Q: What surface does this binder cover? The target is an NTP transferase domain-containing protein from unclassified Caldilineaceae, and the binder is a 75-residue minibinder.

Target: MQERFDAFITAGYDPDKLDRVSAAADVAHKSLVPLAAMPMAWHVVQALAESDRIGEVVVVGLEPGEIEFGVPVHHVPNQPNLWASQNAGLRKLRDLNPDDRYVIALSADIALLTGKIVDSFIEACEPFEHDVYWGIVRKEVMLTAFPESRRTYLPLREGSFCSSDLYLGRLTAGFHIQERIRYFIENRKNVLALVWKLGLPTMVRFLLRRLSIADIVDVAYRIAGVRGGPVVLPLAEAGMDVDKPEQLAQVREYLERHPDHPANTRSQGRTAAPGEV

Starting design: DDDDDDSSSSGIAKIIVLLLELFKVMVEIILVKLKMAKYGPSEETTKELARLEKRHEALKRQLDKEIDKYGGNSN

Modelled complex:
């Protein structure tokens, strides 16, 4: 059973558009948004480094020297879009080790990520009976930690869930998924064709409020061509990504309420001088 | 913003949710149109149809934005 996992982080941005979060934080792109005095992407890399289960770390979208991570990372230049960023990350991991091993993919905007969340996610995927896994978080868990959060939740028979941007999968499965996603990119104007990819039983069950996790697995198979295992993560931090200024505010308020959160303690250790409080 | 939906799910999961919601609104539009054909237009059904058509267009814009994050063309 695999014990160590190489990872890539998608930290890309559109150089021709300033997103709302970057604008609100007065930085050039979202990965640079400060949380407890350190950039958001710095925190995500530190979270990976905190886990003994993580091997090589690849950052897609940042130039060397933009962020001083303090741990070894591999840099891949910014890509034109997310599909290209994910492919560049997968290619870099394959260049480092061509074995068809399990690798981790995640977004740089999971601002509250910790080594414990990384370890919990890997443990939830064990013994790796599927080719791909993704994290999901229960609505009640999210609302307890972030009462003002307005996330998209999918109501299922097992409860209401949102996605985490944490993925674990075999390299070949990652490339296969990327080929299947290209269909959606190429056919985005044909909304009816895309709706039909859901499958009629899924669509009917959605209208009847009888949709299950198993149905979502079937939809993912129809779309991506691999049968995956969604894993329920008990930690709200895994489900909080920063895409809007409101979410940035919620993350910052969360950190104020949780002074022992690693994002707070990492930053104090980095910026403290003798005699500072 | 005429479709101020604060949804932050990413990637494929958000696309799936948007496709499900699109299917739902398409069915709702059909049902209102059938009611109007059977009983004639009313203030209630005309107003509901306008709301549903606005929702339909908003969902289509959201879907296009989500797919565009993947970028259409790769290098």
């Amino acid at each position: 059973m695999q014990e160590r996992f190489d990872a890539f982080i998608t930290a890309g941005y559109d150089p021709d558009k300033l997103d709302r979060v970057s604008a609100a934080a007065d930085v050039a792109h979202k990965s640079l948004v400060p949380l407890a005095a350190m950039p958001m992407a710095w925190h995500v890399v530190q979270a990976l480094a905190e886990s003994d289960r993580i091997g090589e770390v690849v950052v897609v979208g940042l130039e060397p020297g933009e962020i001083e991570f303090g741990v070894p990372v591999h840099h891949v230049p910014n890509q034109p879009n997310l599909w290209a960023s994910q492919n560049a990350g997968l290619r870099k991991l394959r260049d480092l080790n061509p074995d068809d091993r399990y690798v981790i993919a995640l977004s740089a905007d999971i601002a509250l990520l910790t080594g414990k969340i990384v370890d919990s996610f890997i443990e939830a995927c064990e013994p790796f009976e599927h080719d791909v896994y993704w994290g999901i978080v229960r609505k009640e868990v999210m609302l307890t930690a972030f009462p003002e959060s307005r996330r998209t939740y999918l109501p299922l028979r097992e409860g209401s869930f949102c996605s985490s941007d944490l993925y674990l999968g075999r390299l070949t499965a990652g490339f296969h998924i990327q080929e299947r996603i290209r269909y959606f990119i190429e056919n985005r104007k044909n909304v009816l064709a895309l709706v039909w990819k859901l499958g009629l039983p899924t669509m009917v069950r959605f209208l009847l409020r009888r949709l299950s996790i198993a149905d979502i697995v079937d939809v993912a198979y129809r779309i991506a061509g691999v049968r995956g295992g969604p894993v329920v993560l008990p930690l709200a931090e895994a489900g909080m990504d920063v895409d809007k200024p409101e979410q940035l505010a919620q993350v910052r308020e969360y950190l104020e309420r949780h002074p022992d959160h690693p994002a707070n303690t990492r930053s104090q250790g980095r910026t403290a001088a003798p005699g500072e409080v | 913003d005429d479709d101020d939906d604060d949804s932050s799910s990413s990637g494929i999961a958000k696309i799936i949710v948007l496709l499900l919601e699109l299917f739902k609104v398409m069915v709702e539009i059909i049902l209102v149109k059938l009611k109007m054909a059977k009983y004639g237009p009313s203030e209630e059904t005309t107003k509901e149809l306008a709301r549903l058509e606005k929702r339909h267009e908003a969902l289509k814009r959201q879907l296009d934005k989500e797919i565009d994050k993947y970028g259409g063309n790769s290098n």

A: A largely hydrophobic one. The binder's first helix lies against target residues including L154, F184, F206 and V219, while its second reaches L82, W83 and R188. All structures and outcomes here are computed predictions about the interface, not measurements.

Q: The binder's I15 rests on the target's F184, and L20 on L198 and F206. Is it predicted to bind better with I15M/L20R?

A: No, it is predicted to bind worse. The pose shifts, M15 has no steady partner, and R20 meets the target's F206 and R209. Repulsion between the arginines may contribute, though neither edit is isolated.

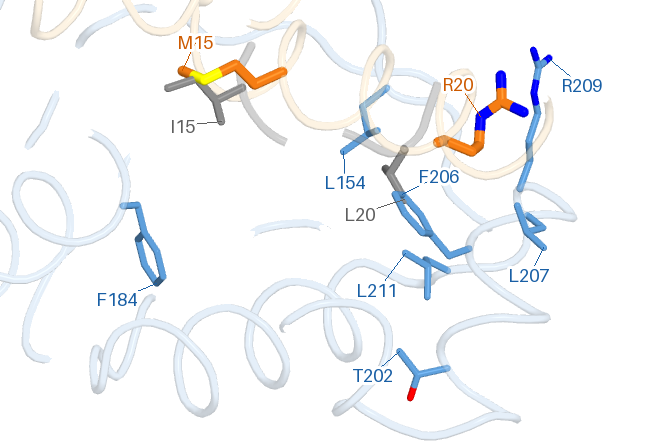
I15M/L20R near target F184, F206 and R209, with old side chains gray, new ones orange and target residues blue. Only one of the repeated predictions is pictured each time, with dashes for its possible hydrogen bonds; only those that persist from model to model count as bonds in the text.

Q: Binder S10 grazes target D165 and Y167, and D68 forms a salt bridge with R188. Should I worry that S10A/D68S might wreck predicted binding?

A: No, predicted binding holds. A10 remains peripheral, and S68 hydrogen-bonds to R188, perhaps standing in for the bridge.

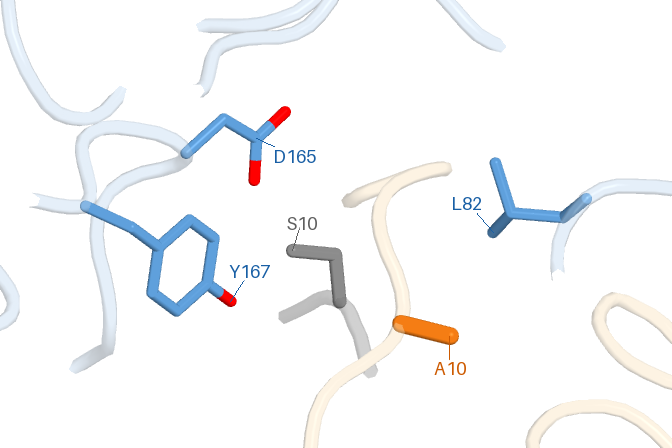
S10A beside target L82, D165 and Y167.

Q: Binder V27 leans on target L207, while G71 brushes N81 and I185. Is V27L/G71Y expected to bind less well?

A: No, comparable binding is predicted. Y71 settles against the target's W83 and I185, but L27 scarcely reaches L207, so gains and losses may cancel.

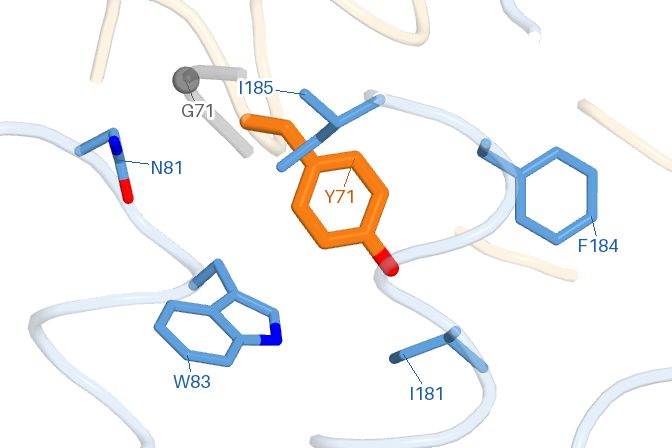
G71Y with target N81, W83 and I185.

Q: Binder S10 has only those glancing contacts, and I16 sits against target V219 and I223. Which way does modelled binding move with S10R/I16M?

A: Neither way, in the prediction. R10 finds no firm partner, and M16 touches the target's I216 and V219, apparently an even hydrophobic trade.

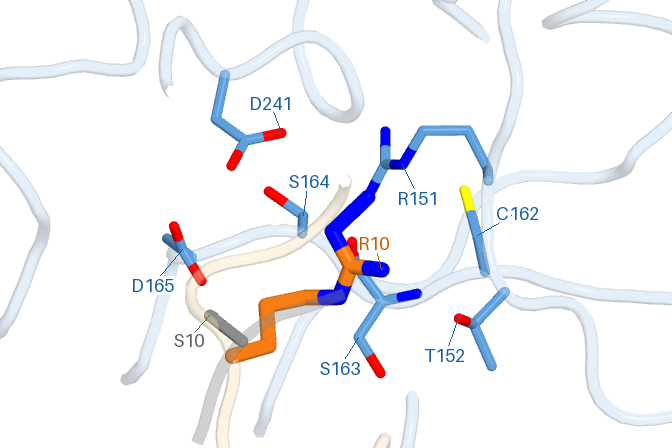
S10R near target S163, D165 and D241.

Q: A13, in the binder's first helix, just reaches target S163. Is A13F predicted to bind better or worse than the working design, still the starting sequence?

A: Better, by prediction, and it becomes the working design. F13 lies against the target's L154, C162 and S163, probably filling space that alanine's methyl group leaves empty.

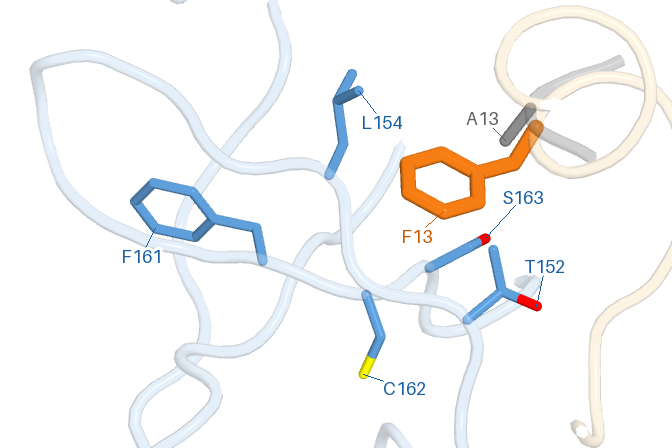
A13F among target L154, C162 and S163.

Q: Binder E21 touches target F206, and I67 touches I185 and R188. Imagine the working design with only E21M/I67A added. How would its computed affinity compare?

A: Predicted affinity is roughly unchanged. M21 switches to the target's T152, and A67 keeps both partners, suggesting that position 67 needs little bulk.

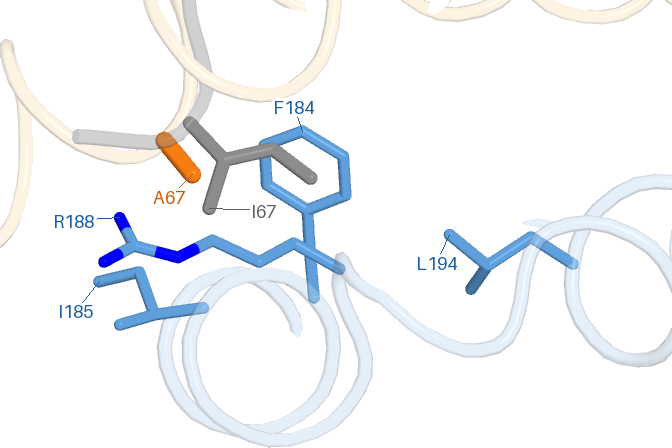
I67A beside target F184, I185 and R188.

Q: Binder K14 skims target T152, and E21 still rests on F206. Is modelled binding better with K14Y/E21F?

A: Yes, predicted binding improves, and both edits are kept. Y14 presses on T152, while F21 spans the target's P155 and F206. An aromatic ring plausibly suits that nonpolar pair better than a carboxylate does, although this design cannot divide the credit.

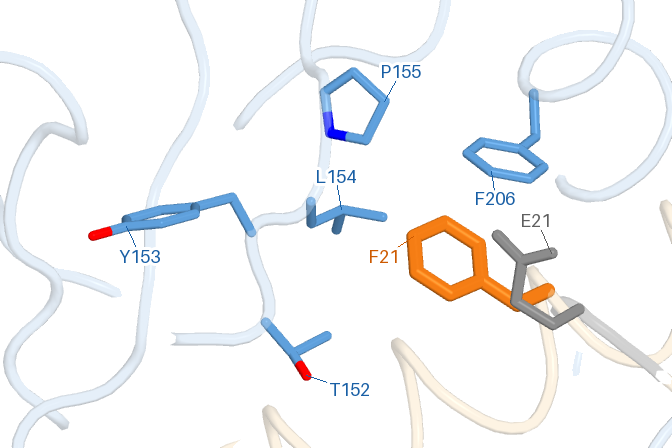
E21F with target L154, P155 and F206.

Q: Binder K24 lies along target F206 and L207, and Y70 covers L82, W83, I181 and I185. I'm worried K24R/Y70L might ruin predicted binding. Should I be?

A: No, it seems to leave modelled binding alone. R24 keeps the same partners. L70 retains L82, I181 and a backbone hydrogen bond to W83, which may be enough.

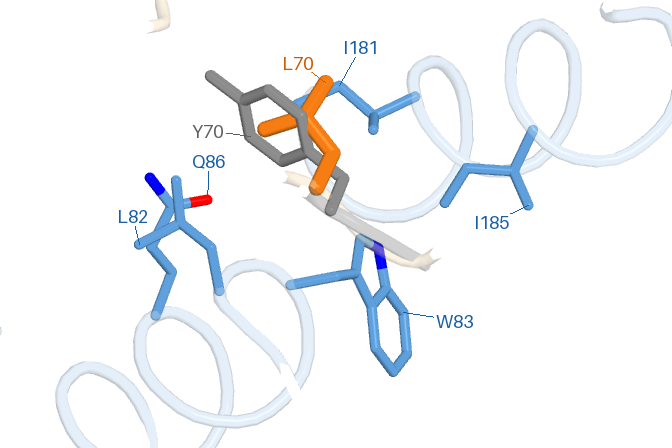
Y70L near target L82, W83 and I181.

Q: Binder G71 brushes target N81 and I185. N75, at the binder's tip, now nestles against target G12, Y13 and N81, hydrogen-bonding to the nearby backbone. Would one expect G71T/N75K to bind less well?

A: No, similar binding is expected. T71 gains firmer contact with I185, and K75 keeps the tip's packing but hydrogen-bonds only to the target's Q79. The added packing may offset the lost bonds.

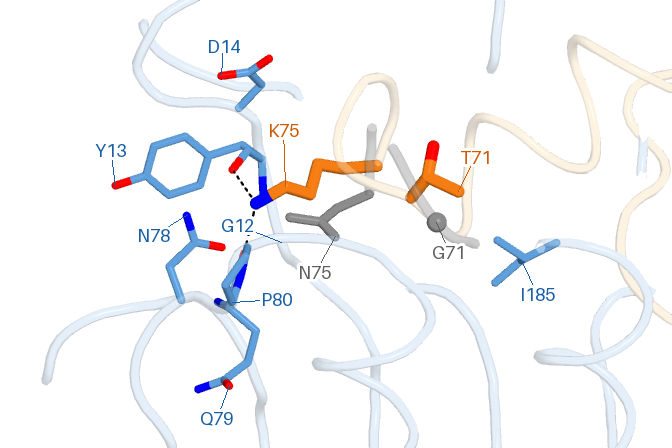
G71T/N75K with target G12, Y13, Q79 and I185.

Q: Binder I12 now only grazes target Y167 and I177, K60 touches V191, and N75 has its backbone partners. In which direction does I12Y/K60I/N75D take computed binding?

A: Downward: predicted binding deteriorates. Y12 meets the target's I177 and I181 and hydrogen-bonds to Q178, and I60 keeps V191, but D75 has no lasting contact. Releasing the tip is a plausible cause, though the other edits could contribute.

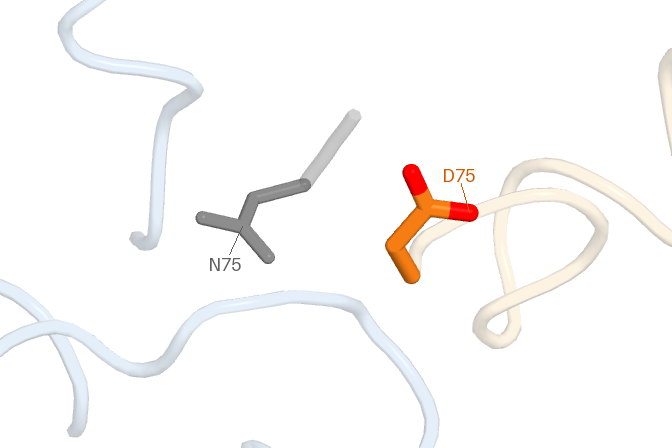
N75D, with the old binder laid onto the new pose and no target residue near enough to draw.

Q: D68, in the binder's second helix, still pairs with target R188. Is D68P expected to bind better or worse than the working design?

A: Worse, according to the prediction. P68 makes no steady contact, and binder K69 loses its backbone hydrogen bond with target L82. Since serine is tolerated here, the likely trouble goes beyond the salt bridge: proline lacks an amide hydrogen and tends to distort helices.

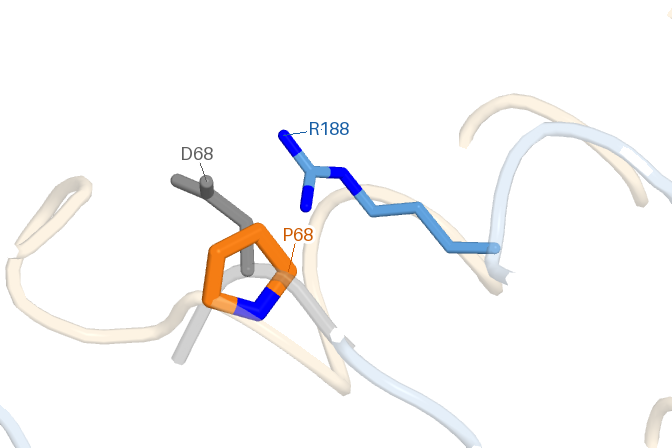
D68P beside target R188.

Q: Binder V17 touches target L154, F23 lies on V195, M203 and L207, and G71 skims N81 and I185. Imagine a version differing only by V17M/F23V/G71A. How would its modelled affinity compare?

A: Predicted affinity is higher, so all three join the working design. M17 extends across the target's T152, Y153 and L154, V23 keeps M203 and L207, and A71 touches I185 while its backbone hydrogen-bonds to N81. Methionine's reach and alanine's preference for helices may help, but no edit is tested alone.

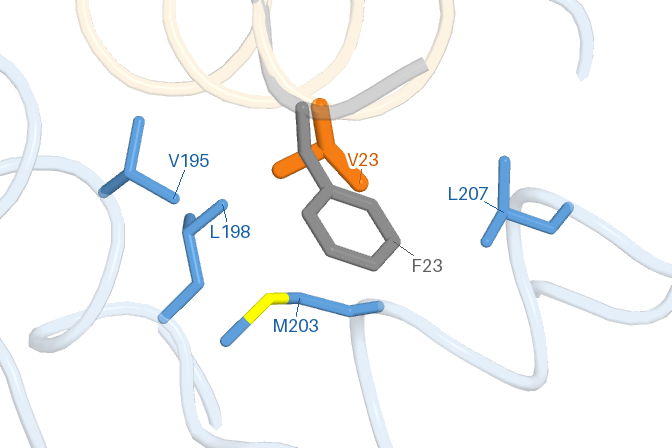
F23V among target V195, M203 and L207.

Q: Binder K24 still lies along target F206 and L207, and A71 holds N81 and I185. Does K24R/A71V improve computed binding?

A: No, it is predicted to be about the same. R24 keeps its partners but sits near the target's positive R209, and V71 keeps I185 without the N81 bond. The preserved packing may be what counts.

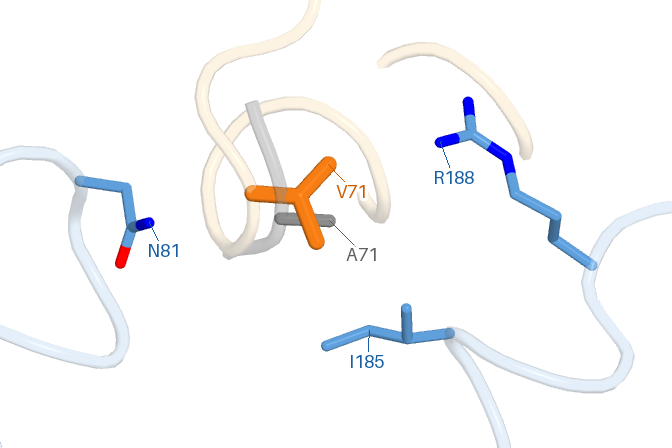
A71V near target N81, I185 and R188.

Q: Binder F21 now covers target T152, L154, P155 and F206. Should I worry about F21T?

A: Yes, binding is predicted to worsen. T21 only grazes F206, probably being too short to span the patch. This single edit supports a role for the ring itself.

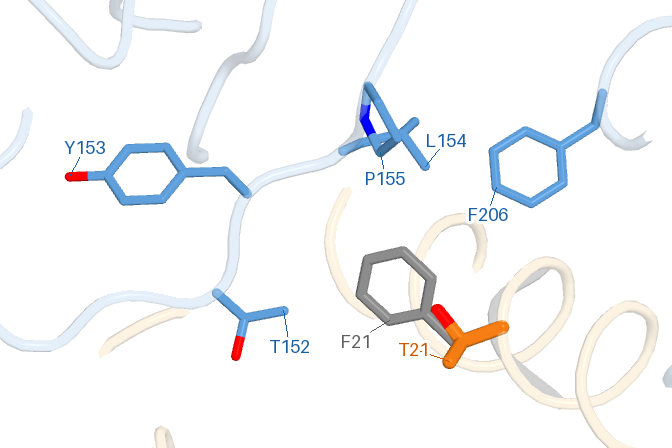
F21T with target T152, L154, P155 and F206.

Q: Binder S9 hydrogen-bonds to target R151 and S163, while I12 hardly reaches Y167. Is S9G/I12F expected to bind less well than the working design?

A: No, it is predicted to bind better, and both edits are kept. G9 gives up those bonds, but F12 fits against the target's W134, Y167, A220 and I223, its backbone hydrogen-bonding to Y167. The ring may fill a hydrophobic hollow while glycine lets the loop adjust; their separate effects are unknown.

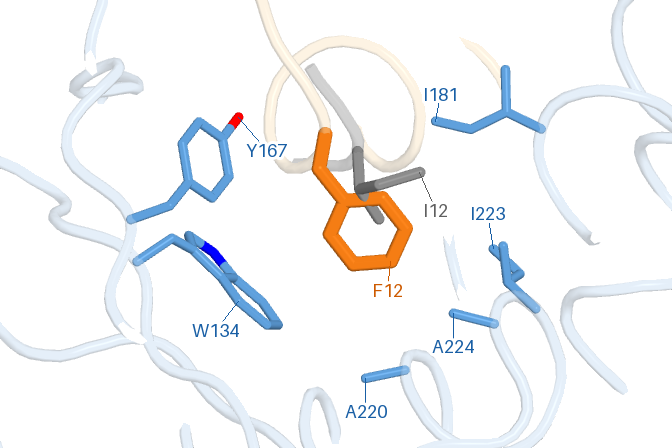
I12F among target W134, Y167, A220 and I223.

Q: Which design is best overall?

A: The one carrying S9G/I12F/A13F/K14Y/V17M/E21F/F23V/G71A. It is predicted to bind far better than the start, with a confidently modelled interface.

Final design: DDDDDDSSGSGFFYIIMLLLFLVKVMVEIILVKLKMAKYGPSEETTKELARLEKRHEALKRQLDKEIDKYAGNSN

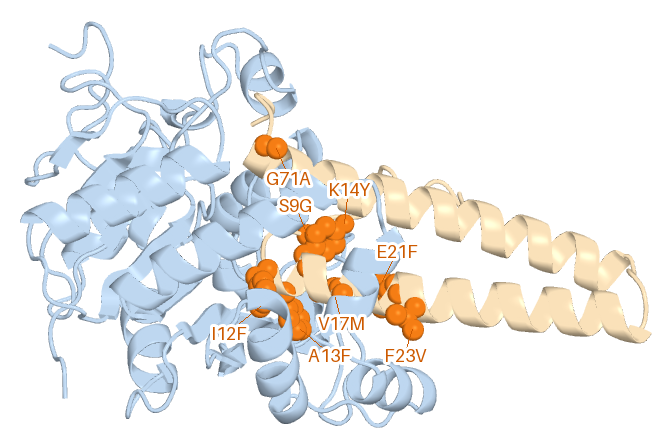
The whole final complex, with the target pale blue, the binder pale orange and side chains that differ from the start as orange spheres.

Q: What does this target want from a binder?

A: The predictions favor large nonpolar side chains along the first helix. The clearest cases are binder F13, against target L154 and C162, and binder F21, against P155 and F206. The binder's F12, Y14 and M17 extend that face, though each arrives with other edits, and its aliphatic I16, L19 and L20 cover the neighbouring target helices.

On the second helix, they favor a polar partner for target R188 at position 68 and a hydrophobic side chain at 70, near target L82. Positions 67 and 71 tolerate different sizes.

They disfavor proline at 68 and shrinking F21 to threonine. Less certainly, since these come with other edits, they also argue against arginine at 20, beside target R209, and aspartate at the binder's tip.